# Minibinder mutations against a MalT-like TPR domain

Target, the MalT-like TPR region domain-containing protein from Allomeiothermus silvanus: MKAAQTLQKALRLLERGQWNSALEELRLAIHYAGRENDLVTEVQARVALGGALLSAPFASMQQGSRALPLREARIQLEQALKLAAGLEDQDLVRAEVSRAHELLGALPQT

Starting binder, 69 residues: SISPQEVENAKVGLGYLRQLRRNPLARKYGLSGEPALLAEFVEPMGVTEEELDAAIREVEAFLARAAAS

Co-folded model of the target and the binder:
């Protein structure tokens, strides 16, 4: 309940381009989802966080510093896929799974 | 020359790096367990404090150059 409400707030902040506030709310949503065992919201929040970190402000950081948002984005997306694979009803996050695969496929391979 | 959008993007990026360096959730929402929150977001990345501080200095140097031009 709290996790889902926090996620919706974060998504509105992303739509407004309030990047750092959105990141804070996404991390809080992930935290609440873990405490509530709300796996659907956790998947959704982790995919949203990964996507945000691959968006223009972070993609345009200096090359050395850019490694950190890329590294976190990969971890968040991979964790979301791991959680989604454990769900009984994986249809609940099918769009998020597709988005996570799309985003991971666009990352540089090291 | 450095554009205003590049400066704004760098400020957003600096905010992200500083969030990793600090525990903004504890400060903003009164959450306890500062080391646990830092470990939750930083430890899985395998980044050291030295690596994070170097990244912060790189962005700060960029912003200082932009301010000087």
């Amino acid at each position: 309940m709290k996790a889902a409400q926090t996620l919706q707030k974060a998504l509105r902040l992303l739509e407004r381009g309030q990047w750092n506030s959105a990141l804070e709310e996404l991390r809080l949503a992930i935290h609440y989802a873990g405490r509530e065992n709300d796996l659907v919201t956790e998947v959704q929040a982790r995919v949203a966080l990964g996507g945000a970190l691959l968006s223009a402000p972070f993609a345009s950081m200096q090359q050395g510093s850019r490694a950190l948002p890329l590294r976190e984005a990969r971890i968040q997306l991979e964790q979301a896929l791991k959680l989604a694979a454990g769900l009984e009803d994986q249809d609940l996050v099918r769009a998020e799974v597709s988005r996570a695969h799309e985003l991971l496929g666009a990352l540089p391979q090291t | 020359s450095i554009s205003p959008q590049e400066v704004e993007n760098a400020k957003v990026g600096l905010g992200y790096l500083r969030q990793l360096r600090r525990n903004p959730l504890a400060r903003k929402y009164g959450l306890s367990g500062e080391p646990a929150l830092l470990a939750e977001f930083v430890e899985p990345m395998g980044v050291t404090e030295e690596e994070l501080d170097a990244a912060i200095r790189e962005v700060e140097a960029f912003l200082a150059r932009a301010a000087a031009s």

The site was mostly helical, with nonpolar target residues such as W19, L23, F58, L68 and I75 set among charged E24, R27, R71 and E72. Binder helix 1 ran past target W19, F58 and L68, helix 2 lay against R27, H31 and I75, and helix 3 met Q62 through S65 and R71.

All structures and outcomes here came from computational prediction, and none was confirmed by experiment. Each trial mutated the binder and was compared with the parent sequence, the best design up to that point.

## L25Y + L31H

Binder L25, in helix 1, packed against target R27 and L28, while the loop residue L31 grazed target H31. The pair was predicted to leave binding about the same and was not kept. Neither new side chain held a steady contact, suggesting that the original packing was dispensable.

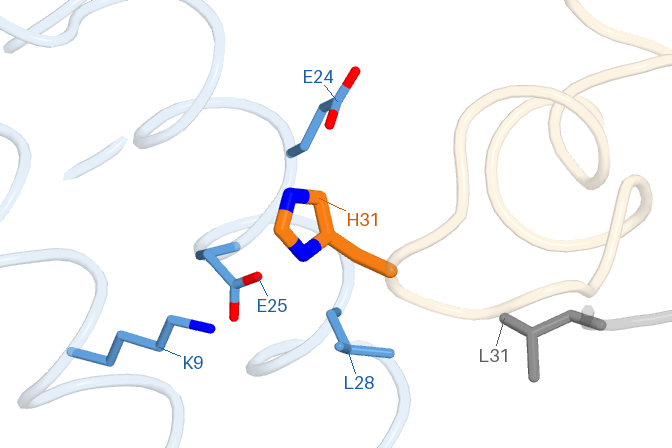
L31H near target K9, E24, E25 and L28, with the old binder laid onto the new pose; close-ups show old side chains in gray, new ones in orange and target residues in blue. These views use one predicted model apiece and draw its polar contacts as dashes; the text goes by what most predictions agree on, which may be fewer bonds.

## F62W

Binder F62, in helix 3, rested on target Q62. With F62W, the modelled complex seemed just as tightly bound, so the parent sequence stood. Tryptophan met the same glutamine, and its larger ring apparently found nothing more to grip.

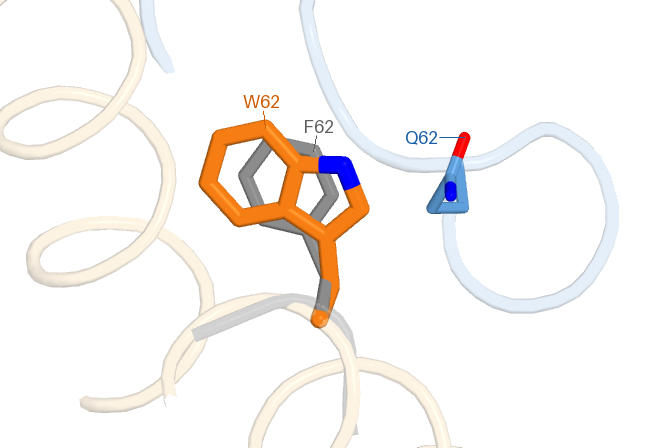
F62W beside target Q62.

## Y16Q + A55Q

Binder Y16, in helix 1, packed against target L23, L53, F58, L68 and P69 and hydrogen-bonded to E72 and the L68 backbone. Binder A55, in helix 3, sat against target S65. The double mutant was predicted to bind worse and was dropped.

Q16 kept target L23, F58 and a backbone hydrogen bond to N20, but lost the tyrosine's other partners. Q55 reached target L68 and the G64 backbone, while binder L17 and M45 came away from L68. Removing an aromatic ring from a nonpolar patch was the likelier cost, though neither mutation was tested alone.

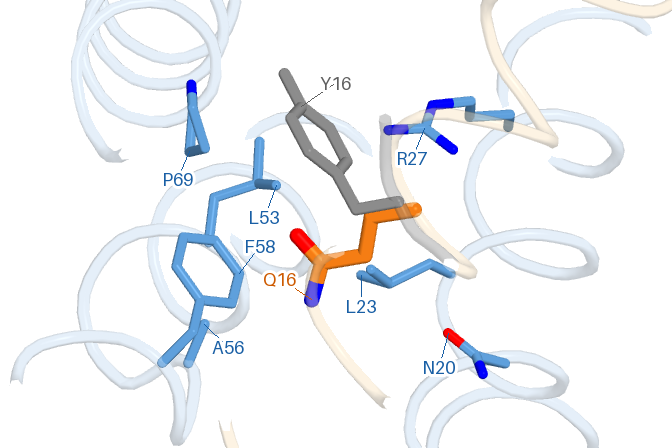
Y16Q among target N20, L23, R27, L53, A56, F58 and P69.

## K11S + E58A

Binder K11, in helix 1, only brushed target N20. Binder E58, in helix 3, packed against target Q62 and G64 and hydrogen-bonded to S65. The prediction classed the pair as affinity-reducing, and it was discarded.

S11 stayed marginal, A58 lost the hydrogen bonds, and binder P44 left target I75. Alanine's short reach may have mattered, but the loss could not be assigned to either mutation.

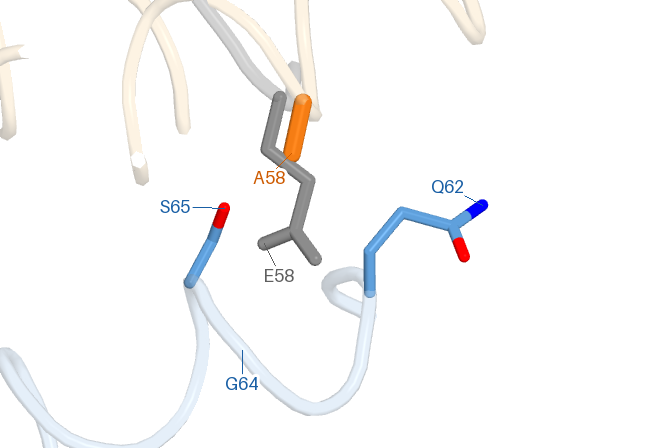
E58A beside target Q62, G64 and S65.

## V59P + F62Y

In binder helix 3, V59 lightly touched target M61 and S65, and F62 lay on target Q62. Together, these mutations were predicted to be strongly detrimental to binding and were not kept.

No reliable pose emerged. Proline lacks the backbone NH that a helix needs, and position 62 had tolerated another aromatic, so V59P was the likelier cause.

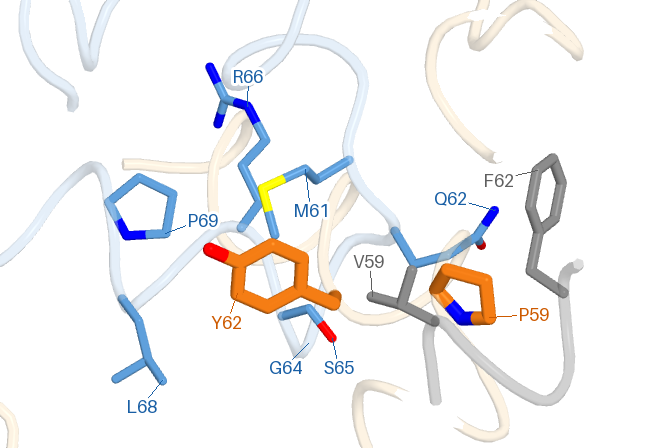
V59P + F62Y laid onto the earlier pose, near target M61, Q62, G64, S65, R66, L68 and P69.

## V12N + D53E

Binder V12, in helix 1, packed against target W19, P57 and F58, with a backbone hydrogen bond to N20. Binder D53, in helix 3, had no steady partner. This pair improved predicted binding and became the parent sequence.

N12 kept target W19 and N20 with less nonpolar packing, and E53 remained out of contact. Elsewhere, binder N9 gained packing on target S60, and binder E51 on target L68. These contacts did not clearly explain the gain, although glutamate's greater helix preference may have helped.

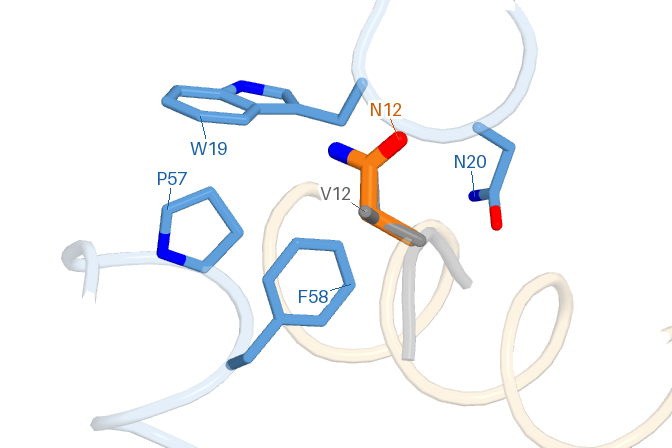
V12N among target W19, N20, P57 and F58.

## M45Y + E58K

Binder M45, in helix 2, packed against target L68, E72 and I75, with a backbone hydrogen bond to R71. Binder E58 still hydrogen-bonded to target S65. With both mutations, the modelled complex seemed far more loosely bound, and the parent sequence stood.

The pose shifted. Y45 touched only target R71, K58 had no steady partner, and binder F41 left target R27 and I30. A rigid ring may have fitted poorly where methionine could bend, though this trial could not separate the mutations.

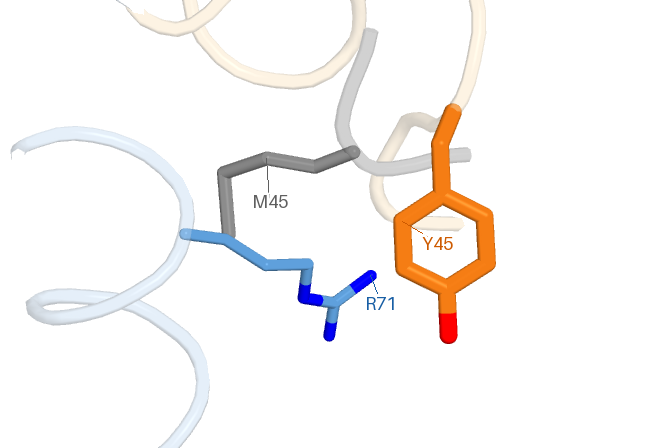
M45Y beside target R71, with the old binder laid onto the new pose.

## L20Q

Binder L20, in helix 1, packed against target L68. With this single mutation, the binder was predicted to bind far worse, so leucine stayed.

Q20 only skimmed target R27 and E72. Packing also disappeared between binder Y16 and target L23, binder F41 and target I30, and binder E51 and target L68. Leucine probably supported a larger nonpolar cluster, where an amide would be costly to bury.

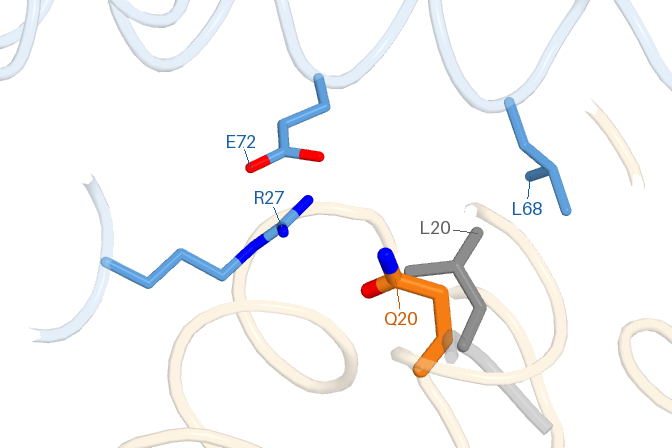
L20Q near target R27, L68 and E72.

## M45F

Binder M45 lay across target L68, E72 and I75. The prediction classed M45F as affinity-reducing, and it was dropped.

F45 packed against target R71, E72 and I75 but lost L68 and the backbone hydrogen bond. Along helix 2, binder L37 and F41 also lost their packing. As with tyrosine, the ring seemed to unseat this helix, suggesting that shape mattered as well as hydrophobicity.

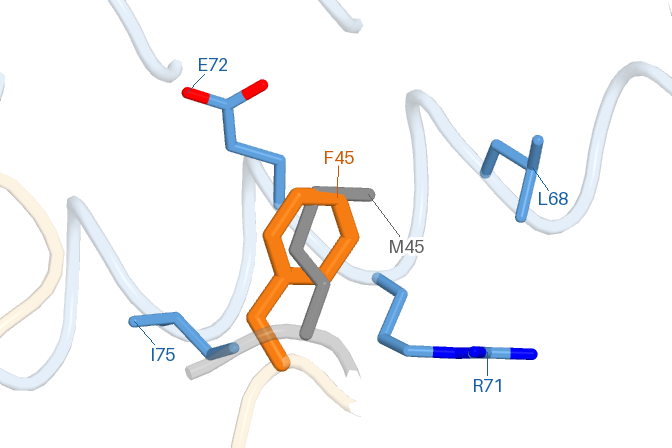
M45F among target L68, R71, E72 and I75.

## F41W

Binder F41, in helix 2, packed against target R27 and I30. Tryptophan here was predicted to be detrimental to binding and was not kept.

W41 retained target R27 but traded I30 for E72. The larger ring apparently could not occupy the same space and exchanged a nonpolar partner for a charged one.

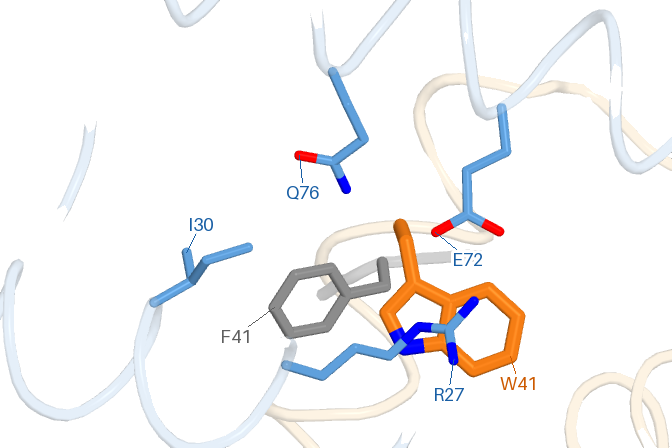
F41W among target R27, I30, E72 and Q76.

## L37I + E40Q

In binder helix 2, L37 packed against target L28 and H31, while E40 grazed target H31. These mutations improved predicted binding and were carried forward.

I37 kept only target H31, Q40 formed a hydrogen bond to that histidine, and binder F41 reached target L49. An amide can donate or accept a hydrogen bond, which may have suited histidine, but neither mutation was isolated.

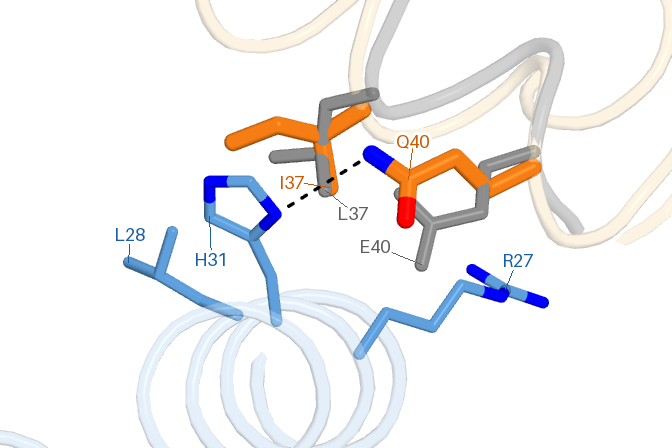
L37I + E40Q beside target R27, L28 and H31.

## N12V + I37L

Both mutations restored starting residues. Binder N12 now packed against target W19 and P57, and binder I37 against target H31. With the reversions, the modelled complex seemed just as tightly bound, so N12 and I37 stayed.

V12 regained target F58 and L37 regained target L28, while binder F41 lost target L49. This hinted that D53E and E40Q had contributed to the earlier gains, although opposing effects of the reversions remained possible.

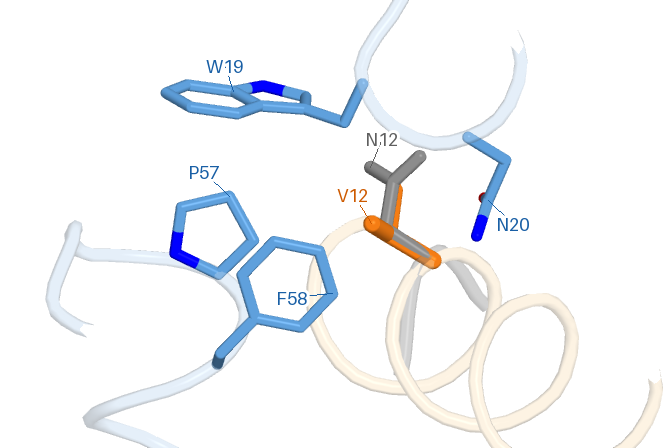
N12V among target W19, N20, P57 and F58.

## P24F

Binder P24, in helix 1, had no steady target contact. The P24F binder was predicted to bind better and became the parent sequence.

F24 made no steady contact either. Binder L38 gained packing against target E24 and L28, binder Q19 moved from target E24 toward N20, and the hydrogen bond from binder Q40 to target H31 disappeared. The benefit was presumably indirect, perhaps because replacing proline let the binder's helices settle differently.

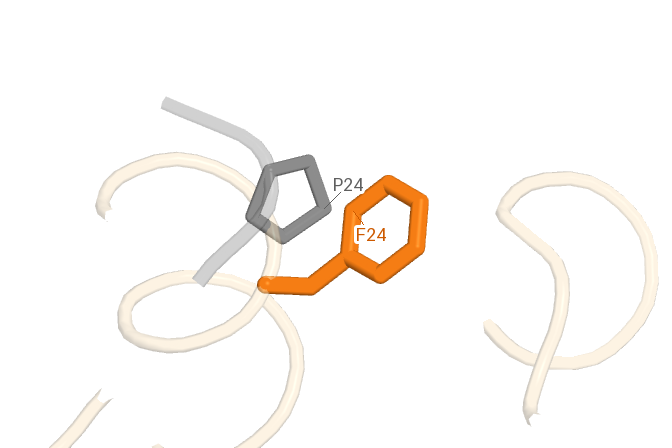
P24F, with no target residue close enough to be drawn.

## G13A

Binder G13, in helix 1, lay at the fringe of target F58 and M61. The prediction classed G13A as affinity-neutral, and glycine stayed.

The added methyl packed against target M61, but binder L17 lost target L68 and binder F62 lost target Q62. The gain and losses may have cancelled.

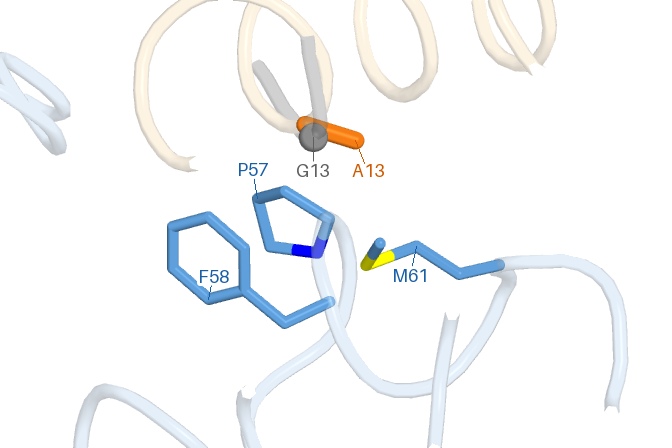
G13A beside target P57, F58 and M61.

## E58K

Binder E58 packed against target Q62 and G64 and hydrogen-bonded to G64 and S65. On its own, E58K was predicted to be neutral for binding and was not kept.

K58 only brushed target Q63, G64 and S65, so the hydrogen bonds appeared dispensable here. A like-charge approach between binder E34 and target E24 also vanished, perhaps compensating. The result pointed to M45Y as the main cost in M45Y + E58K and cast doubt on blaming E58A for the loss with K11S, though the parent sequence had since changed.

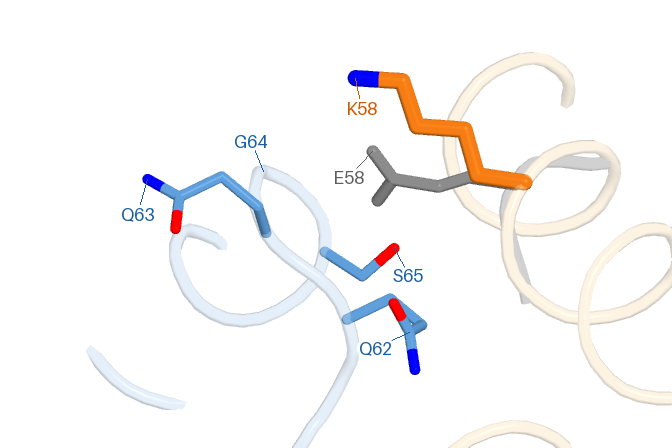
E58K near target Q62, Q63, G64 and S65.

## M45D

Binder M45 packed against target L68, R71, E72 and I75. Aspartate here worsened predicted binding and was discarded.

D45 made no steady contact, even with positively charged target R71. Binder E43 replaced P44 against target I75, and the binder's backbone hydrogen bond to target R71 passed to G46. Aspartate was probably too short and polar, and target E72 may have repelled it. Like the aromatics, it lacked methionine's flexible nonpolar reach.

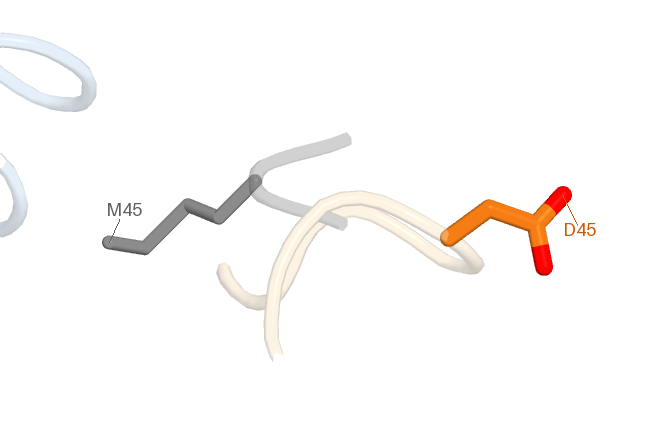
M45D, with the old binder laid onto the new pose and no target residue close enough to be drawn.

## G13A + E51Y

Binder G13 bordered target F58 and M61. Binder E51, in helix 3, packed against target L68 and formed a salt bridge with R71. With this pair, the modelled complex seemed far more loosely bound, and the parent sequence stood.

The variant had no dependable pose. Since G13A alone had been neutral, E51Y was the probable cause, removing the charge that paired with target R71 and adding bulk beside L68.

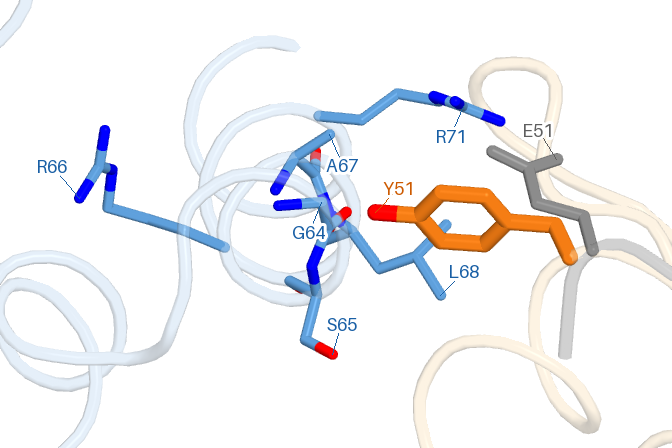
E51Y laid onto the earlier pose, near target G64, S65, R66, A67, L68 and R71.

## N9I + E51K

Binder N9, in helix 1, packed against target P57 and hydrogen-bonded to S60, while binder E51 paired with target R71. The double mutant was predicted to bind far worse and was dropped.

Again, no pose could be trusted. Isoleucine's side chain could not hydrogen-bond to target S60, and lysine would have faced a like charge at target R71. Either could have contributed, though both variants that removed E51 had fared very poorly.

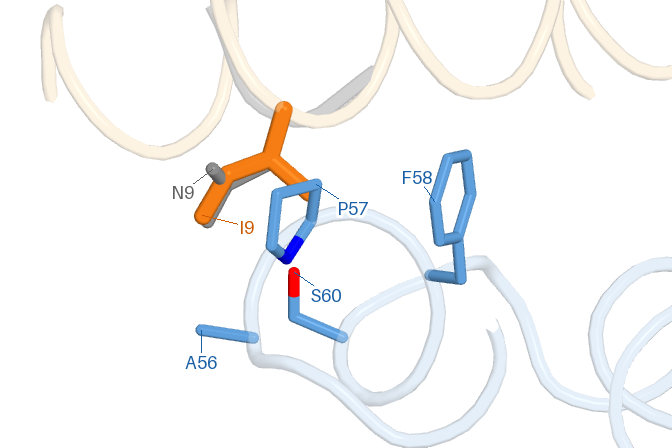
N9I laid onto the earlier pose, near target A56, P57, F58 and S60.

## The final design

The best design combined V12N, P24F, L37I, E40Q and D53E. It had a confidently modelled interface and was predicted to bind far better than the starting binder.

Final sequence: SISPQEVENAKNGLGYLRQLRRNFLARKYGLSGEPAILAQFVEPMGVTEEELEAAIREVEAFLARAAAS

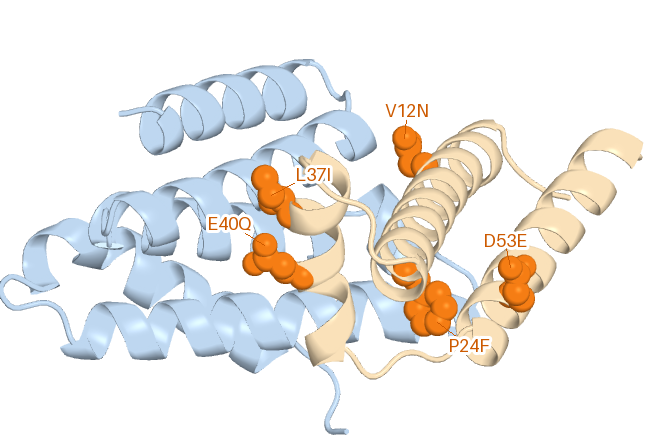
The final complex, with the target in pale blue, the binder in pale orange and side chains that differ from the start as orange spheres.

## What this target wants

The predictions favored a nonpolar cluster around target L68, supplied by binder Y16, L20 and M45. Single mutations supported leucine at 20, flexible methionine at 45, and phenylalanine over tryptophan at 41, against target R27 and I30. Paired mutations supported tyrosine at 16, reaching target F58 and E72, and glutamate at 51, opposite target R71. Asparagine at 9, by target S60, was worth retaining on weaker evidence.

Binder positions 12, 13, 25, 31, 37 and 62 tolerated change, and 58 accepted lysine. Outside the direct contacts, the predictions favored phenylalanine over proline at 24, with less certain support for Q40 and E53. They argued against glutamine at 16 or 20, rings or aspartate at 45, losing the negative charge at 51, and placing proline within helix 3.